Substitutions in a minibinder against the ribosome-associated translation inhibitor RaiA

Target, RaiA from an Acidobacteriota bacterium: MTSGGGQPVRLNLTGRHVSISEELHALVEAQVERVDRIMKDSAVSARVVLDLEGGRHCVDVKVHAREDHILPGAAEAESWDASLHAAFDKVLHQAHTVKGKWESRNRRGAKAGAVPGKPPETATA

Starting binder, 87 residues: SDEEKKELIEEVIKALEDLVKDPKLMTFENVASVFREIKKVFKKLSKKNRKILYKKIKKVLKEMKKRYGESVLTFYSEHMTRKIFSQ

A model of the two together, with the target as the first chain:
């Protein structure tokens, strides 16, 4: 969980053509906490726009992470739980990709000097 | 009375369990409604009975996570539980 010492992700939640009830706000907060946990405090803020037009539950998410990474996700569905699921899954897939790149760079950095006579692709010894 | 409070606990727990057992009932509206009732019951309980309610909710959430994984409604339910019981 995120209680291990990081700051909470700042959430900016906007409703367009929909009032944001306490319950709907909490539904979004739960998804933001899910992202925060996966990113282990690398997420700084989230902007979430909810729009309801003709039964279309539209969600637009942008998570702002450290090193100026922006992780977008957008989806439409027939319910808030379905559209939030889809939108935040897209954010999380990108979060895993970015996290994997950070972890891969750390491994290459640590091993750059351990491959005698053969430099890594991104380094010149 | 204490017996009335225990009955309130069993009623909200059964409501939550009934949702978890039936995927067609696992909707945001139904889950939010049950947690609204859990919050009302929580406010009426002593510290002792709040601990009992918490333990029972955690058991149901464990089953919810087992059946539905880390779904939006599982995260919502965990979030609401922390929010209510952080009082």
């Amino acid at each position: 969980m995120t209680s291990g010492g990081g700051q909470p992700v700042r959430l900016n939640l906007t409703g367009r053509h929909v009032s944001i009830s306490e319950e709907l706000h909490a539904l979004v907060e739960a998804q933001v906490e899910r992202v925060d946990r996966i990113m282990k405090d690398s997420a700084v803020s989230a902007r979430v726009v909810l729009d309801l037009e003709g039964g279309r539950h539209c969600v637009d998410v942008k998570v702002h992470a450290r090193e100026d990474h922006i992780l977008p996700g957008a989806a439409e569905a027939e319910s808030w739980d379905a559209s939030l699921h889809a939108a935040f899954d897209k954010v999380l897939h990108q979060a895993h990709t970015v996290k994997g790149k950070w972890e891969s760079r750390n491994r290459r950095g640590a091993k750059a000097g351990a491959v005698p006579g053969k430099p890594p692709e991104t380094a010149t010894a | 009375s204490d017996e009335e409070k225990k009955e309130l606990i069993e009623e909200v727990i059964k409501a939550l369990e009934d949702l978890v057992k039936d995927p067609k009932l696992m909707t945001f509206e139904n889950v939010a409604s049950v947690f609204r009732e859990i919050k009302k019951v929580f406010k009426k309980l002593s510290k002792k009975n709040r601990k009992i309610l918490y333990k029972k909710i955690k058991k149901v959430l464990k089953e919810m996570k087992k059946r539905y994984g880390e779904s939006v409604l599982t995260f919502y339910s965990e979030h609401m539980t922390r929010k209510i019981f952080s009082q």

The site is a helical surface where target Leu24, Ala26, Leu27 and Ala30 lie among charged residues, including Glu23, Glu29, Glu33, Arg34 and Asp81. The binder meets it mainly with helices 2 and 4. All structures and effects on binding come from computation, not experiment. Each mutant is made from, and compared with, the best design so far, called the template. Substitutions always refer to the binder.

1. F28L, Y68K, V72P and F75A are combined. Binder Phe28 (helix 2) lies against target Glu23, Leu24, Leu27 and Asp81. In helix 4, Val72 meets target Leu27, Gln31, Asp81 and His85, and Phe75 meets target Arg34 and Arg37. Tyr68 (helix 3) has no lasting contact. Next to the template, the mutant is predicted to bind far worse. No reliable complex emerges. A smaller residue at 28 or a helix-straining proline could be responsible.

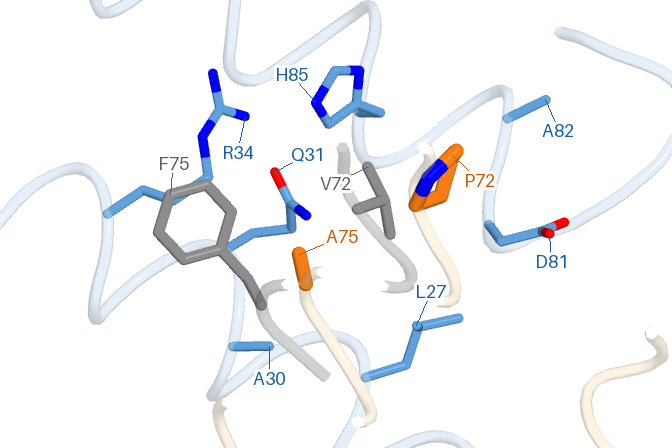
V72P and F75A near target Leu27, Arg34, Asp81 and His85, with old side chains gray, new ones orange and target residues blue. Only one of the repeated predictions is pictured each time, with dashes for its possible hydrogen bonds; the text goes by what most predictions agree on, which may be fewer bonds.

2. L73R, F75R and H79Y alter helix 4. Leu73 grazes target Asp81, Phe75 rests on target Arg34 and Arg37, and His79 covers target Ala26 and Ala30 while hydrogen-bonding to Glu29 and Glu33. Predicted binding is far worse than the template's. The binder's placement is uncertain, but Arg75 may repel the target arginines, and tyrosine may not reproduce the histidine's bonds.

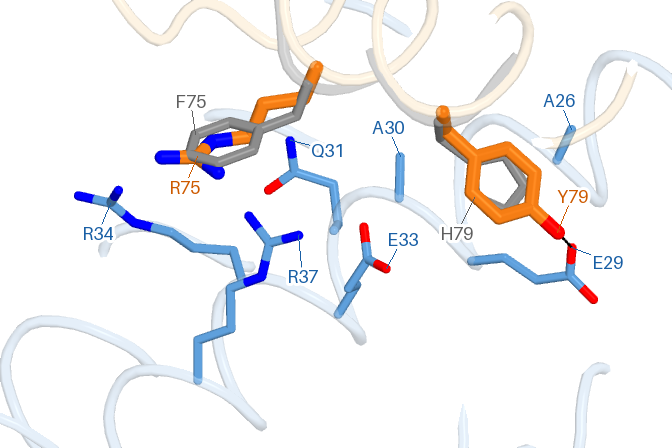
H79Y and F75R with target Glu29, Glu33, Arg34 and Arg37.

3. K5E, F28L and E29S replace Phe28, which lies on the patch around target Leu27, and two residues without stable contacts, Lys5 (helix 1) and Glu29 (helix 2). Together they are a large setback for modelled binding, leaving no dependable pose. Suspicion falls on F28L, shared with mutant 1, though it is not isolated here.

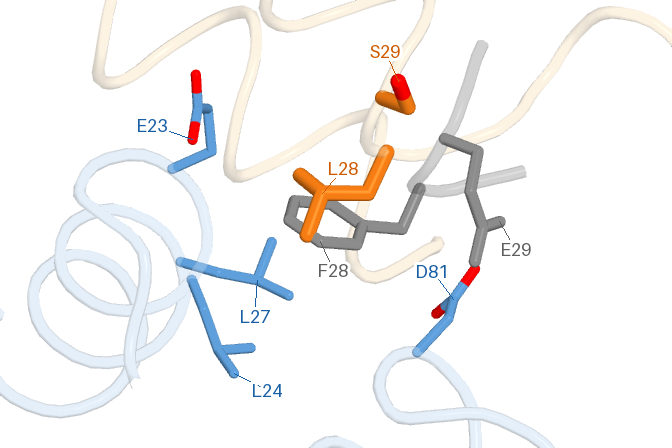
F28L and E29S with target Glu23, Leu24, Leu27 and Asp81.

4. K6L, T27I and K58E fall in helix 1, a loop and helix 3, at positions that do not consistently touch the target. The computed result is a loss in affinity. The new residues form no stable contacts either, so the interface offers no explanation.

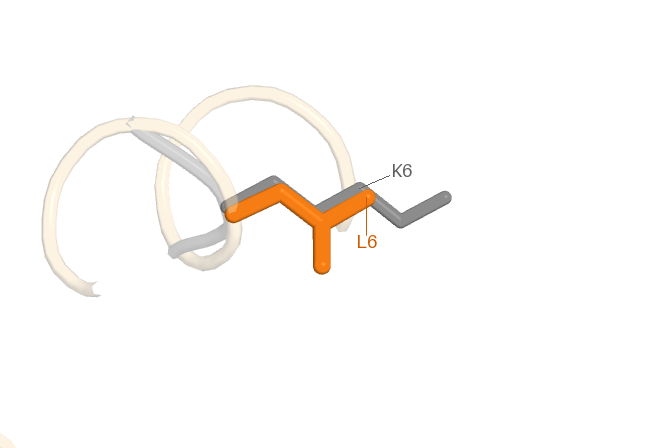
K6L, with the old binder laid onto the new pose and no target residue close enough to draw.

5. F28M, H79L and R82K affect both contact helices. Phe28 covers the target leucines, His79 bonds to target Glu29 and Glu33, and Arg82 forms a salt bridge with that same Glu33. The substitutions severely compromise predicted affinity, and the binder cannot be placed reliably. Leucine's side chain cannot hydrogen-bond and methionine has no ring, so both helices may lose their hold.

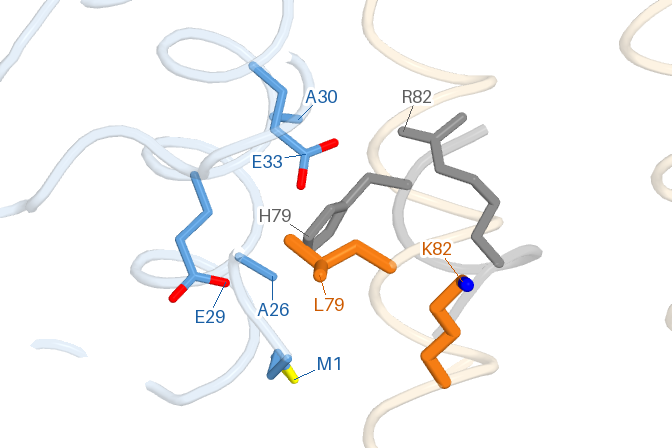
H79L and R82K with target Ala26, Glu29, Ala30 and Glu33.

6. D2N, R36N and I57L include one interface residue, Arg36 (helix 2), which forms a salt bridge with target Glu23. Asp2 (helix 1) and Ile57 (helix 3) have no regular target partner. The set gives a predicted affinity that is improved, and this mutant becomes the template. Asn36 hydrogen-bonds to target Glu23, while the other two stay uninvolved. A shorter side chain may cost less to immobilize, although the credit cannot be divided.

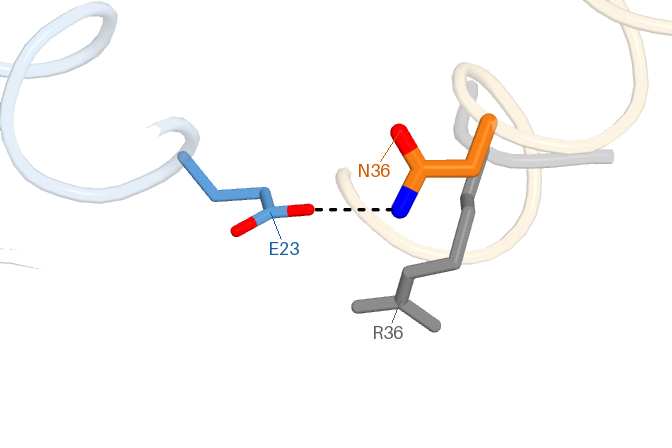
R36N with target Glu23.

7. F28D alone replaces the ring lying on target Glu23, Leu24 and Leu27. Compared with the template, the mutant is expected to bind far worse. No trustworthy pose results. Aspartate probably sacrifices hydrophobic packing while bringing negative charge to an already acidic neighborhood.

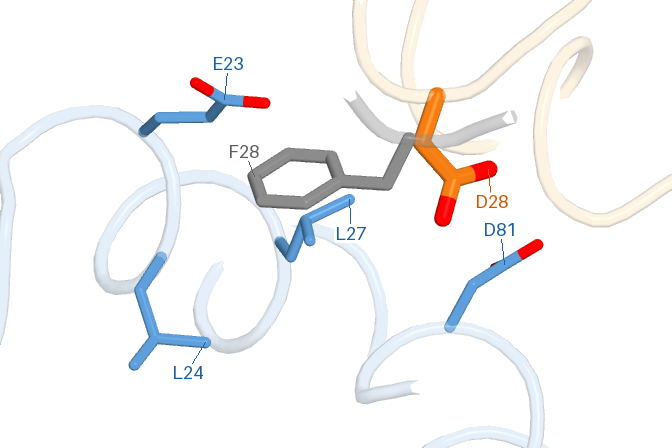
F28D with target Glu23, Leu24, Leu27 and Asp81.

8. L73Y, F75W and K83D lie along helix 4. Leu73 brushes target Leu27 and Asp81, Phe75 leans on target Arg34, and Lys83 just reaches target Glu29. Modelled binding falls far below the template's, and the new contacts are unresolved. The larger rings may crowd the interface, and Asp83 may repel target Glu29.

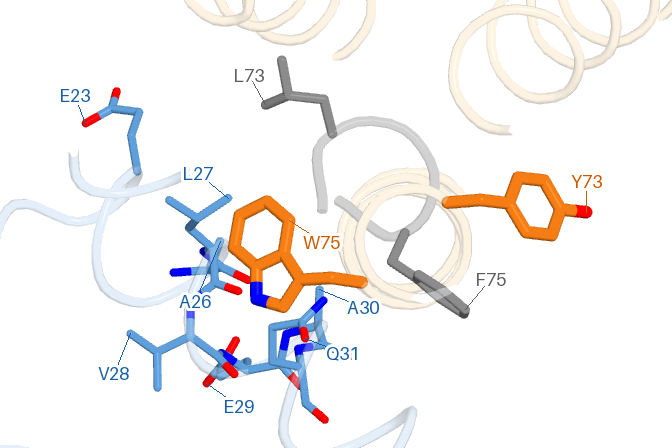
F75W and L73Y, laid onto the earlier design's pose, with target Leu27, Ala30 and Gln31.

9. F28Y, A32L, V72A and F75L change four packing residues. Phe28 touches target Glu23, Leu24 and Leu27; Ala32 (helix 2), target Glu23; Val72, target Leu27, Asp81 and His85; and Phe75, target Arg34. The combination is a major setback for predicted binding. Leu32 and Leu75 keep those partners, but Ala72 loses target Leu27, and Tyr28 trades target Glu23 and Leu24 for Asp81. The added hydroxyl may displace the ring, though no single cause is established.

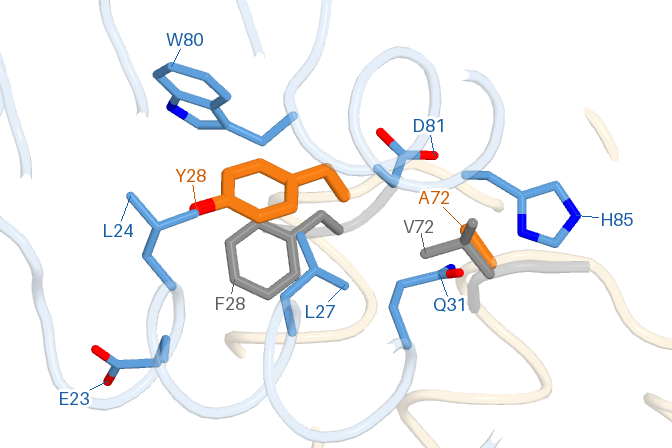
F28Y and V72A with target Leu24, Leu27, Asp81 and His85.

10. K6L, S33A, E70D and F75A remove the Phe75 ring from target Arg34. In this template, Lys6, Ser33 (helix 2) and Glu70 (loop) have no persistent contacts. The calculation returns a gain in affinity, and all four are carried forward. Asp70 makes a backbone hydrogen bond with target Arg34, Ala75 skims target Ala30, Gln31 and Arg34, and the other two remain out of contact. The ring appears dispensable, and its removal may let the loop approach. K6L and F75A, both seen in poorer mutants, are evidently acceptable in this setting.

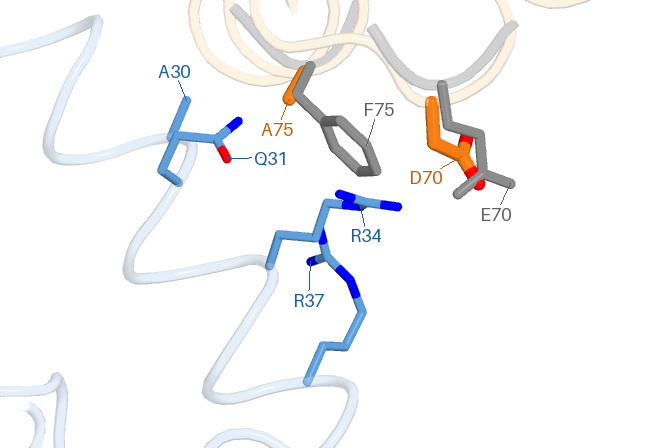
F75A and E70D with target Ala30, Gln31, Arg34 and Arg37.

11. N36Y, V72L and L73Q replace Asn36, bonded to target Glu23; Val72, seated on target Leu27, Asp81 and His85; and Leu73, lightly touching target Leu27 and Asp81. They greatly compromise computed affinity. No well-defined complex forms, possibly because added bulk at 36 or 72 holds the helices away.

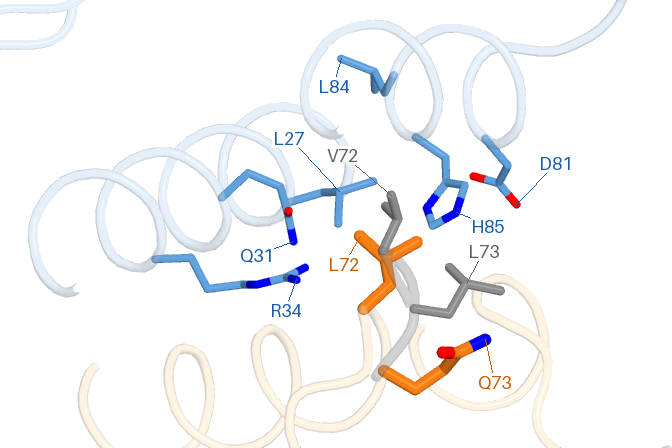
V72L and L73Q with target Leu27, Gln31, Asp81 and His85.

12. F28L is now made alone, at the residue covering target Glu23, Leu24, Leu27 and Asp81. Predicted affinity is sharply reduced, and the pose becomes unreliable. Hydrophobicity seems insufficient without a broad aromatic face. This substitution could by itself account for mutants 1 and 3.

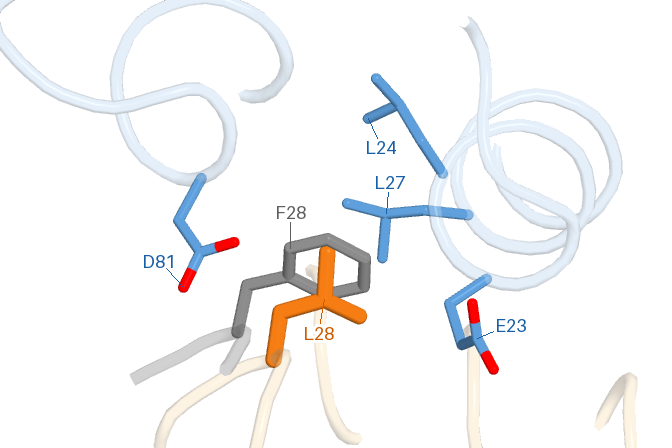
F28L with target Glu23, Leu24, Leu27 and Asp81.

13. V72G removes the side chain that sits against target Leu27, Asp81 and His85. The mutant is predicted to bind far better than the template and takes its place. Gly72 only grazes those residues and target Gln31, while binder Asp70 gains a backbone hydrogen bond with target His85. Valine may have acted as a spacer, keeping the neighboring loop from settling. A residue that makes contacts is not necessarily helping.

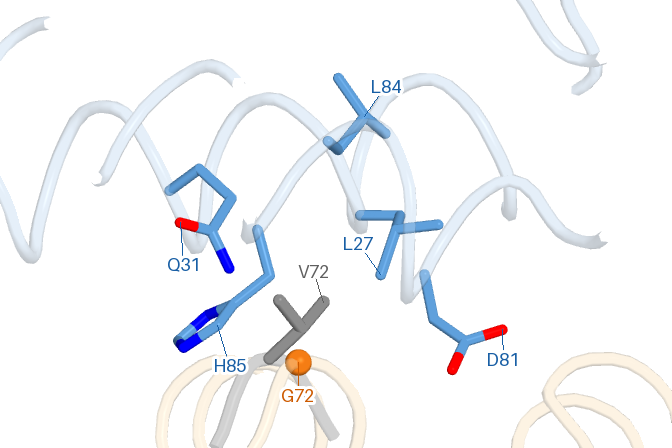
V72G with target Leu27, Gln31, Asp81 and His85.

14. F28W, A75V and Y76L alter Phe28 on the leucine patch, Ala75 at the edge of target Ala30, Gln31 and Arg34, and Tyr76 (helix 4) on target Ala26 and Leu27. Predicted binding is on par with that of the template, which is retained. Trp28 keeps the phenylalanine's partners and adds target Trp80, Val75 rests on target Ala30 and Arg34, and Leu76 loses target Ala26. Gains and losses may cancel.

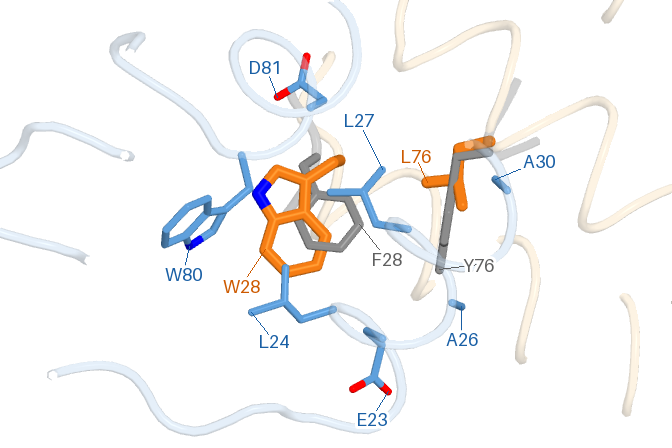
F28W and Y76L with target Ala26, Leu27, Trp80 and Asp81.

15. F28Q, L73R and A75E put polar groups where Phe28 covers the target leucines, Leu73 meets target Asp81 and Ala75 brushes target Ala30, Gln31 and Arg34. They are a large setback for computed binding. Arg73 and Glu75 form salt bridges with target Asp81 and Arg34, respectively, and Glu75 hydrogen-bonds to target Gln31 and His85. Gln28 bonds to target Glu23 but leaves Leu24. These polar contacts probably fail to repay the cost of shedding water and losing aromatic packing.

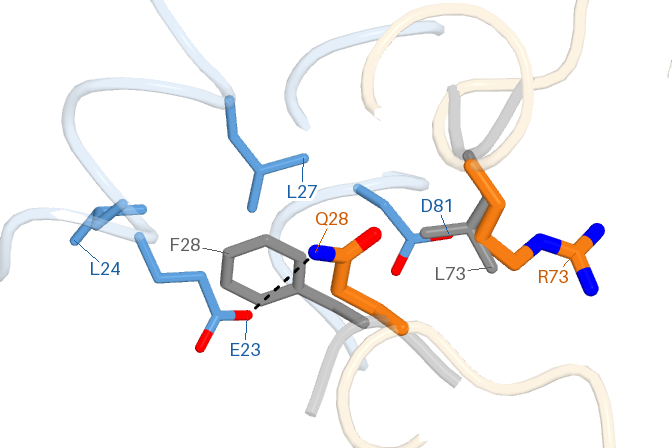
F28Q and L73R with target Glu23, Leu24, Leu27 and Asp81.

16. F28Y, G72D, A75G and Y76F change both rings touching target Leu27, along with Gly72 near target Asp81 and Ala75 near target Ala30. The prediction is a heavy loss in affinity, with no credible pose. Asp72 may crowd and repel target Asp81, Gly75 may loosen helix 4, and Tyr28 recurs from mutant 9.

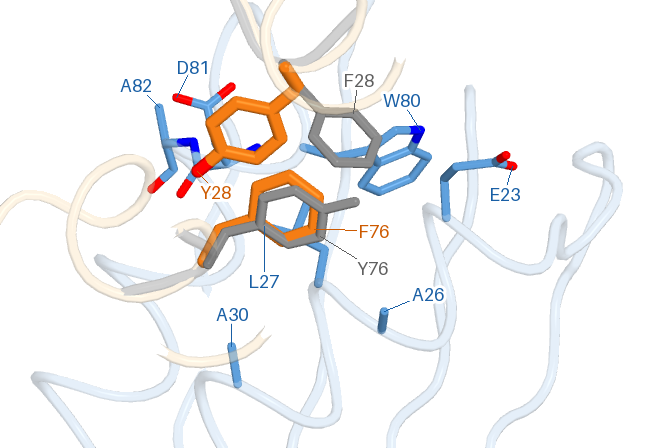
F28Y and Y76F, laid onto the earlier design's pose, with target Glu23, Ala26, Leu27 and Asp81.

17. L73V shortens the helix 4 residue resting against target Asp81. The substitution compromises predicted affinity and is not kept. Val73 still meets the same residue, so the contacts do not explain the decline. Valine's lower helix propensity is one possibility.

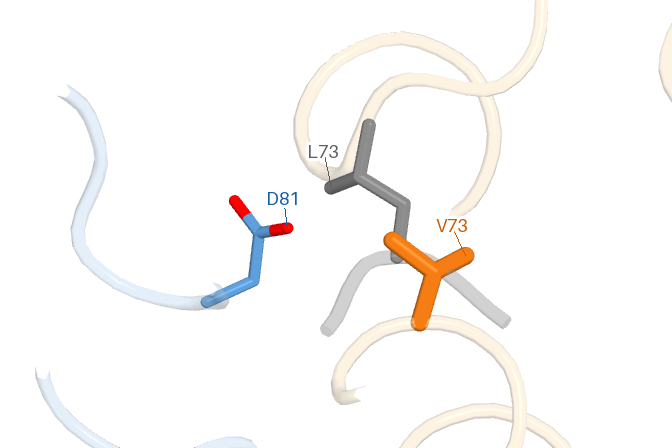
L73V with target Asp81.

18. K83V replaces the lysine that, in this template, forms a salt bridge with target Glu29. Modelled affinity is essentially conserved, and the template stays. Val83 makes no lasting contact, suggesting that this peripheral salt bridge contributes little.

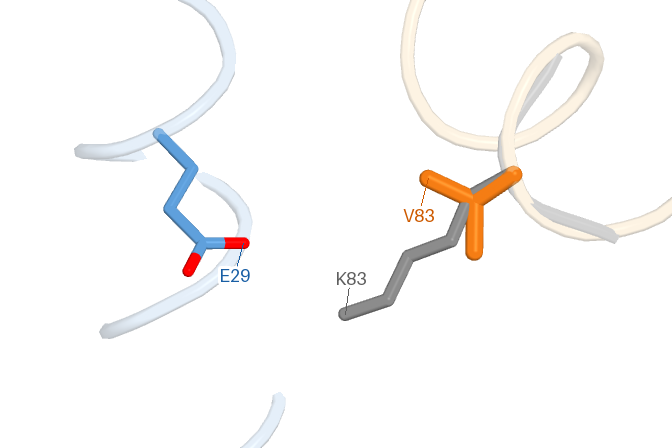
K83V with target Glu29.

The best design is mutant 13, predicted to bind far better than the starting binder, with a confidently modelled interface. It carries D2N, K6L, S33A, R36N, I57L, E70D, V72G and F75A.

Final sequence: SNEEKLELIEEVIKALEDLVKDPKLMTFENVAAVFNEIKKVFKKLSKKNRKILYKKLKKVLKEMKKRYGDSGLTAYSEHMTRKIFSQ

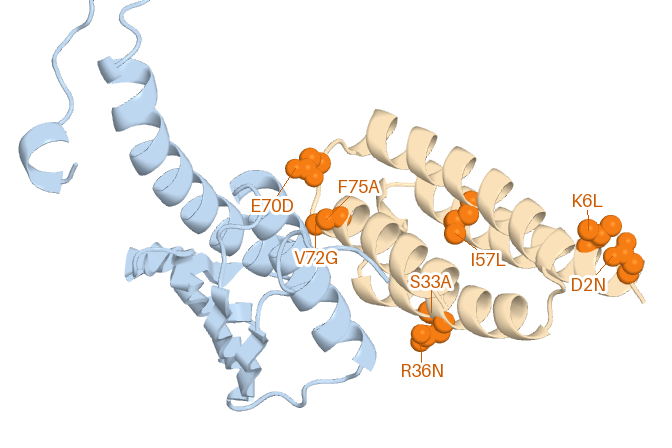
The final complex, with the target pale blue, the binder pale orange and side chains that differ from the start as orange spheres.

The predictions favor an aromatic anchor at binder position 28, spread over target Glu23, Leu24, Leu27 and Asp81. Phenylalanine serves, and tryptophan is tolerated in one combination. Leucine and aspartate should be avoided there, and tyrosine appears only in much poorer mutants. At the start of helix 4, they favor glycine at 72, which may let Asp70 bond with target His85, and leucine over valine at 73. Alanine at 75 and asparagine at 36 are supported only as parts of combinations.

Binder Tyr76 covers target Ala26 and Leu27, while binder His79 and Arg82 engage target Glu33, though none is tested alone. The Lys83 salt bridge appears optional. Overall, the predictions favor a close fit around the anchor, and disfavor combinations that add bulk or charge at 72 and 73 or exchange hydrophobic packing for polar bonds.